Client: The target is chorismate mutase from Streptomyces, with this sequence: MSTETARTTPRPATPGTGEDGESGDATAGATAAARSRIDELDGRIIALVQERRTVSAGIQRARVEAGGRRVELAREMEILDRYRGELGRPGTQLAMTLLALCRGQL

The starting binder is: SEEDLKLFKYYLDKLEKLAKKTRKKADKFSEDSEAYKRLKKLNNKVKKLRKNMKKMDPEDVQWRIGKIYVKLLDLLEEVEEEEAAQLAQ

Here is the predicted structure of the unmutated complex.
């Protein structure tokens, strides 16, 4: 929703009734804190994706050095199924994107 | 490689079975439905991929199999939800 709560129309101050303004200020502060936590979470998610890319590249390199084929379709289907089970249809799309990022093409 | 092609054939067969299962559930609906059109399109993608996979980069074949799988799962879920809604009547 909006990040800004409409200001109450100012009236001559009634002693001891400024709490609406303070409630609005507390809400704005809570929203800002929540957004900061989301930014931090996004940073952690991005870092984990980059780590996953590094691990996947290592697995792919080891596979090539061992002379093995390797398309790991069974493993990829398991990953897709896991994300779908935990996060639903949006999770399946997330998993497809993660697999694409980890192919080493990006 | 020949091992990759065997694996691809195996999973393409699984995709065809999934599409057949989905079609059987969709047979209770109009052939003009969006679900039926999507299913026919996915079946054509499986057929084309099977025909062309020897000439393709194995990682691209794997990627396309995954995309078809996700779309078939989405479609099956939609058809199952519609079937459940009809049985609840």

Consultant: All structures and binding outcomes here are computed predictions, and none has been measured in an assay.

Client: The first trial changes the binder's L to E at position 7, in helix 1, where the leucine rests against target L73. What happens?

Consultant: The mutation is predicted to boost binding and becomes the running best. E7 still touches target L73, but also hydrogen bonds to its backbone and forms a salt bridge with target R69. The acid probably suits this spot because it adds polar partners while keeping the packing.

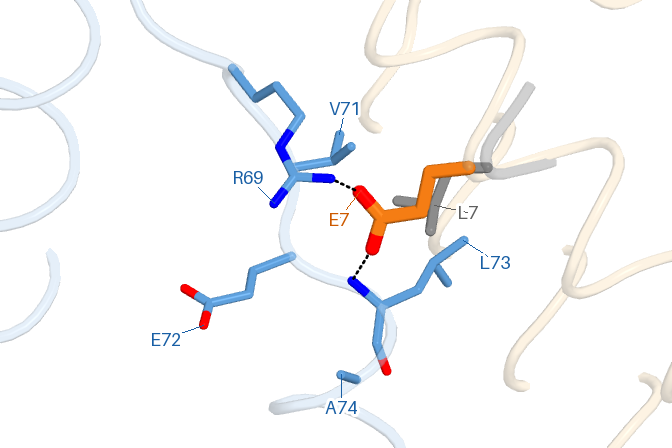
L to E at position 7 near target R69 and L73, with the old side chain gray, the new one orange and target residues blue. Each close-up shows one of several predicted models, with close polar atoms joined by dashes; some don't hold up in repeat predictions, and the text doesn't count them.

Client: What about D to Q at position 74, in helix 3? The aspartate forms salt bridges with target R84 and R89.

Consultant: The modelled interaction gets weaker. Q74 lies against R89, but both salt bridges are gone, suggesting that these arginines want a negative charge beside them.

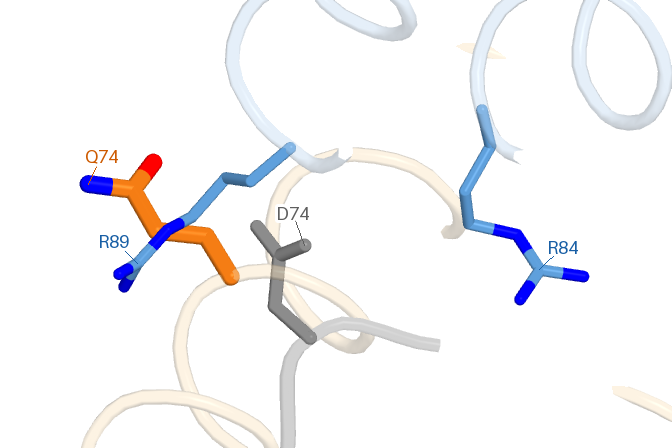
D to Q at position 74, with target R84 and R89.

Client: Next is L to G at position 73 of the binder. This leucine packs against target R84 and hydrogen bonds to it through the backbone.

Consultant: That is predicted to diminish binding. Glycine hardly reaches R84. It likely leaves the arginine's long side chain unsupported, and may also loosen the helix.

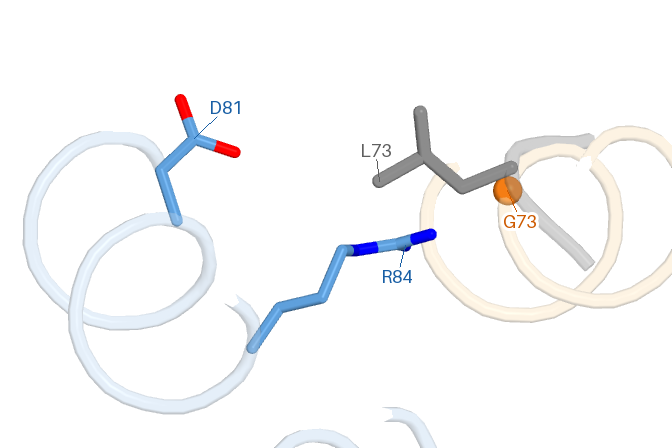
L to G at binder position 73, with target D81 and R84.

Client: And Y to F at position 69? The tyrosine sits against target M77, L80 and D81, and hydrogen bonds to D81.

Consultant: The modelled interaction gets much weaker, and the binder can no longer be placed with confidence. That leaves no new contacts to interpret, but since only the hydroxyl is removed, its bond to D81 is probably an important anchor.

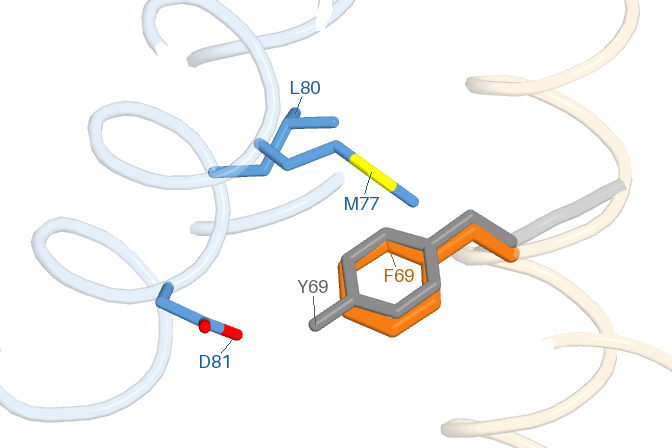
Y to F at position 69, with target M77, L80 and D81.

Client: How does D to Y at position 57 fare? This loop residue has a salt bridge with target R70.

Consultant: It is predicted to diminish binding. Y57 finds no lasting contact, and binder D60 loses its salt bridge to target R103. Binder E59 pairs with R70 instead, but apparently cannot make up for the losses.

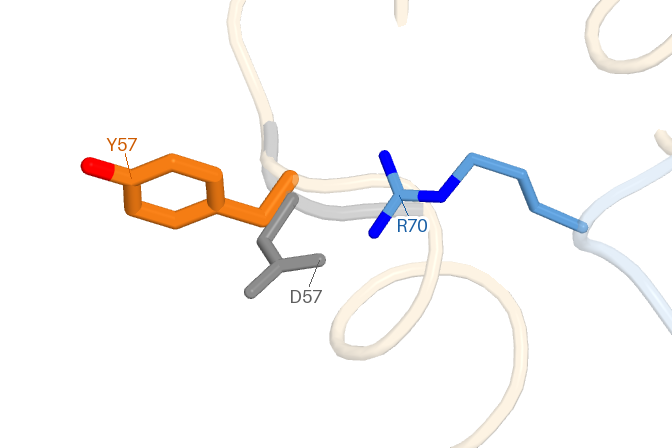
D to Y at position 57, with target R70.

Client: Suppose we change E to R at position 7, where the glutamate engages target R69 and L73.

Consultant: The modelled interaction gets weaker. R7 only grazes target L73, and the salt bridge and backbone hydrogen bond disappear. A positive charge beside R69 is probably unwelcome, so E7 stays.

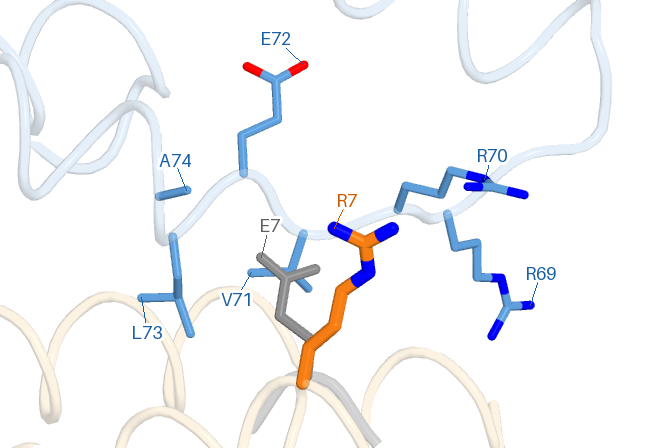
E to R at position 7, with target R69 and L73.

Client: What of V to D at position 70? The valine nestles against target L80, T92 and M96.

Consultant: This mutation is predicted to diminish binding. D70 keeps T92 and gains a salt bridge to target R84 and a hydrogen bond to Q93, but gives up L80 and M96. Binder E59 and D60 also lose their bonds to target R103. The nonpolar packing seems worth more than the new polar contacts.

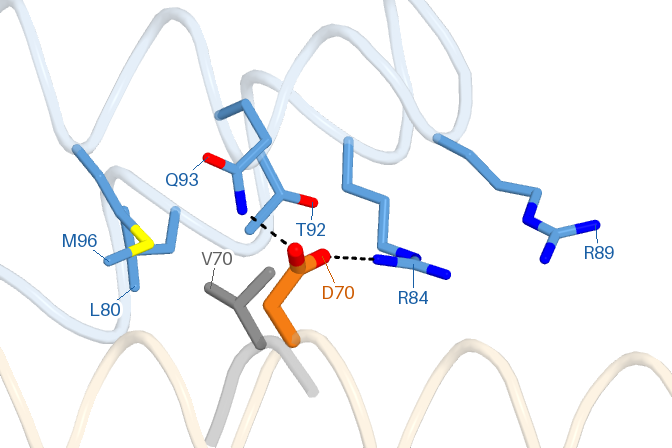
V to D at position 70, with target L80, R84, T92, Q93 and M96.

Client: This trial combines E to Y at position 7, F to M at position 8, E to Y at position 77 and E to W at position 78. The glutamates pair with target R69, R84 and R89 respectively, while F8 touches target V71 and L73.

Consultant: Together they are predicted to diminish binding greatly. Y7 lies against target R69 and L73, keeping the backbone hydrogen bond, and Y77 lies against R84. M8 and W78 make no consistent contact. Losing the salt bridges is a plausible cause, though no single mutation can be blamed.

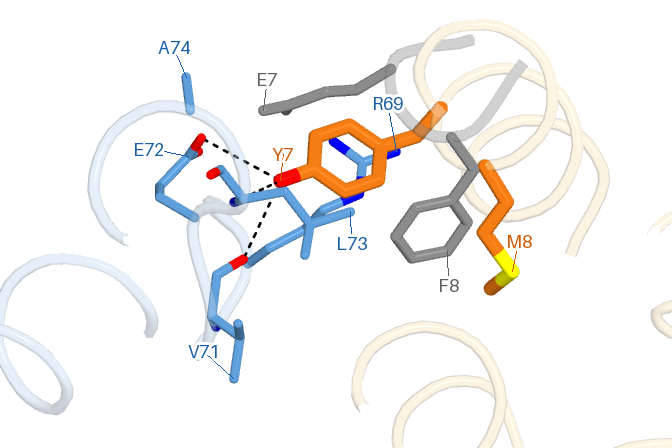
E to Y at position 7 and F to M at position 8, with target R69, V71 and L73.

Client: How about G to M at position 66, in helix 3? The glycine is only just in contact with target E76, L80 and M96.

Consultant: The modelled interaction gets stronger, making this the running best. M66 packs against all three and target L73, probably filling space that glycine leaves empty. Elsewhere, binder D4 gains a salt bridge to target R69, while E7 loses its bond to the target L73 backbone.

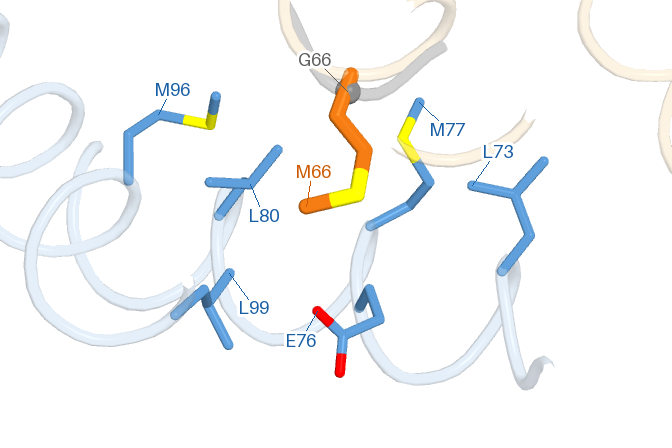
G to M at position 66, with target L73, E76, L80 and M96.

Client: And Y to F at position 11, where the ring rests on target L73, A74 and M77?

Consultant: Predicted binding is essentially unchanged, so the running best keeps its tyrosine. F11 touches the same residues, suggesting that this hydroxyl, unlike the one on binder Y69, is dispensable.

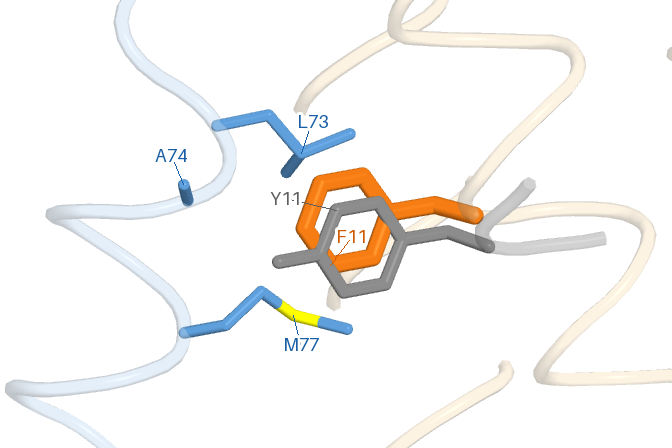
Y to F at position 11, with target L73, A74 and M77.

Client: What does E to R at position 59 do? The glutamate, early in helix 3, hydrogen bonds through its backbone to target R103.

Consultant: The modelled interaction stays about the same, and the mutation is not kept. R59 merely brushes target V71, R103 and Q105. Tolerating a charge reversal suggests that this side chain contributes little.

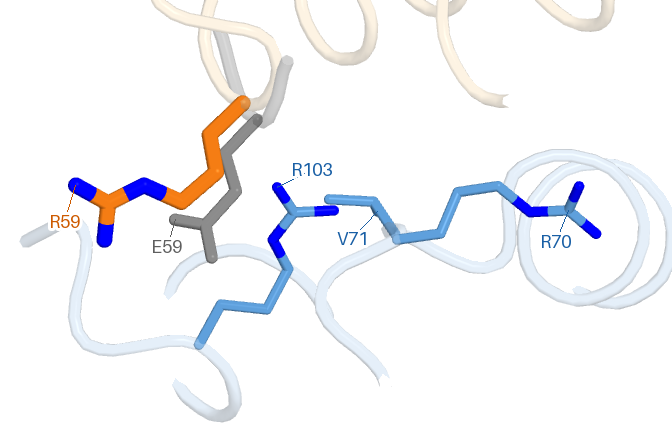
E to R at position 59, with target V71 and R103.

Client: Then what about E to A at position 59, starting from that same backbone bond to target R103?

Consultant: Predicted binding holds level, leaving the running best as it is. A59 retains the bond, as a backbone contact can without a long side chain.

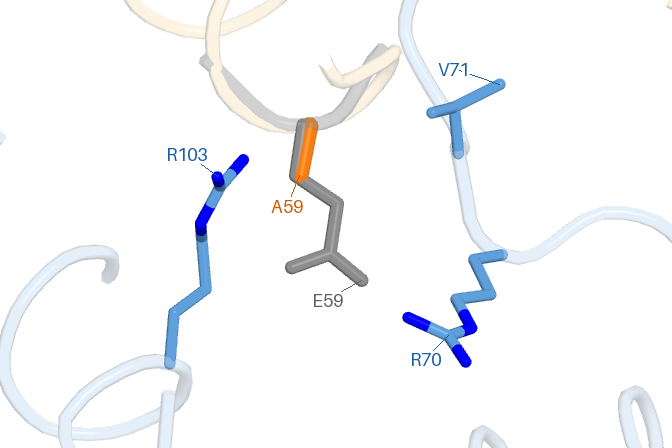
E to A at position 59, with target V71 and R103.

Client: Take M to T at position 66. The methionine contacts target L73, E76, L80 and M96.

Consultant: That is predicted to diminish binding. T66 hydrogen bonds to E76 and still touches M96, but misses both target leucines. It is probably too short to fill the space.

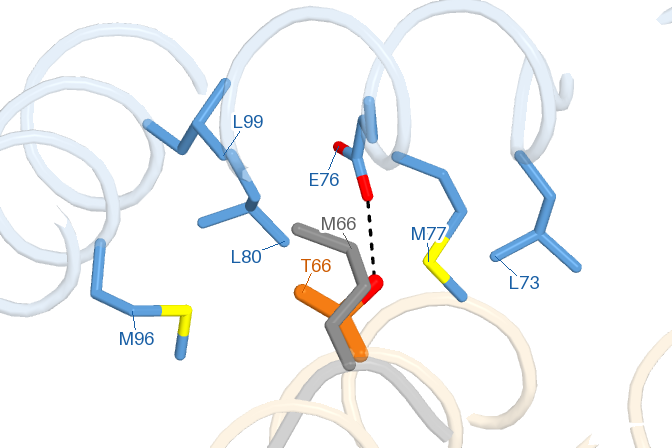
M to T at position 66, with target L73, E76, L80 and M96.

Client: Now consider Y to F at position 11, E to V at position 59, Q to M at position 62 and E to A at position 83. Y11 rests on target L73, A74 and M77, and E59 bonds to target R103. Q62 touches target V71 and L73 and hydrogen bonds to the backbone of E72 and L73, while E83 has no regular partner.

Consultant: The combination is predicted to boost binding, and all four enter the running best. F11 keeps the same contacts and A83 stays off the target. V59 meets target V71, and M62 spreads across target V71, L73, E76 and R103. Extra nonpolar packing may explain the gain, but the trial cannot assign it to one mutation.

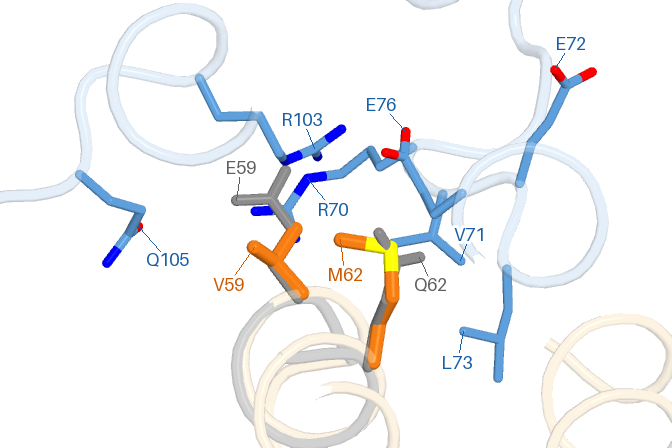
Q to M at position 62 and E to V at position 59, with target V71, L73, E76 and R103.

Client: What happens with M to F at position 66, amid target L73, E76, L80 and M96?

Consultant: The modelled interaction gets weaker. F66 keeps those contacts and adds target M77, but binder V59 loses target V71 and binder M62 loses target L73. The rigid ring may displace its neighbors where flexible methionine fits.

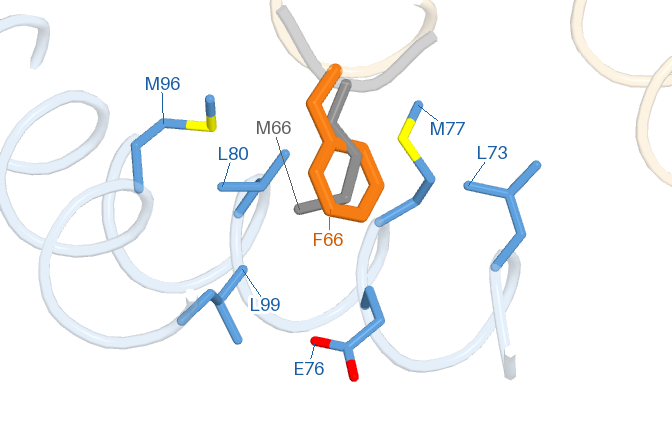
M to F at position 66, with target L73, E76, M77, L80 and M96.

Client: And M to E at position 62, where the methionine lies across target V71, L73, E76 and R103?

Consultant: It is predicted to diminish binding. E62 still touches target V71 and L73, but brings its charge close to target E76, which likely repels it. Binder D57 also loses its salt bridge to target R70.

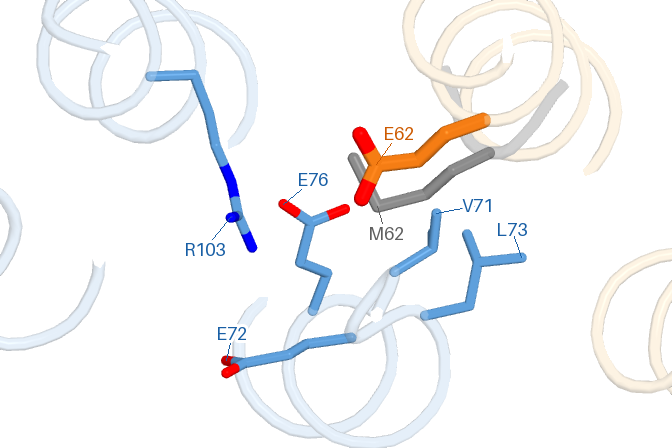
M to E at position 62, with target V71, L73 and E76.

Client: Which design comes out best overall?

Consultant: The one carrying E7, F11, V59, M62, M66 and A83. Its modelled interface is confident, and its predicted binding is far stronger than the starting design's. Its sequence is: SEEDLKEFKYFLDKLEKLAKKTRKKADKFSEDSEAYKRLKKLNNKVKKLRKNMKKMDPVDVMWRIMKIYVKLLDLLEEVEEEAAAQLAQ

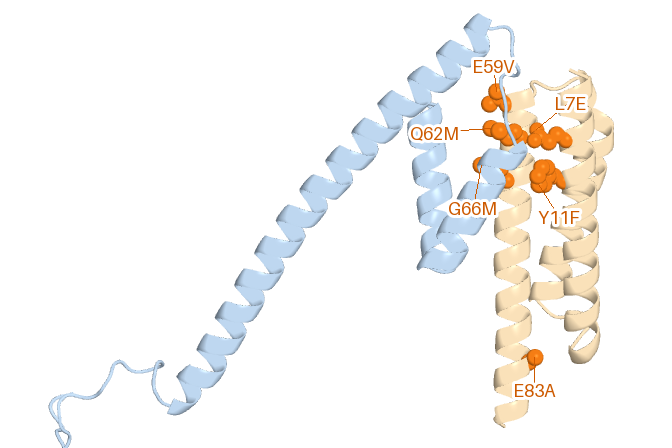
The final complex, with the target pale blue, the binder pale orange and side chains that differ from the start as orange spheres.

Client: So what does this target want from a binder?

Consultant: The predictions favor a nonpolar center with acids around it. On the binder, that means flexible methionine at 66, valine at 70, leucine at 73 and an uncharged residue such as methionine at 62, with Y69 offering its hydroxyl to target D81. Acids at binder positions 7, 57 and 74 meet target R69, R70, and the R84 and R89 pair, respectively. Binder E77 and E78 also reach that pair, though neither is tested alone. Position 11 accepts tyrosine or phenylalanine, and 59 tolerates varied side chains.

The predictions argue against removing the hydroxyl at binder position 69, giving up the salt bridges, placing a positive charge at 7 or an acid at 62 or 70, and making 66 either short or rigidly bulky.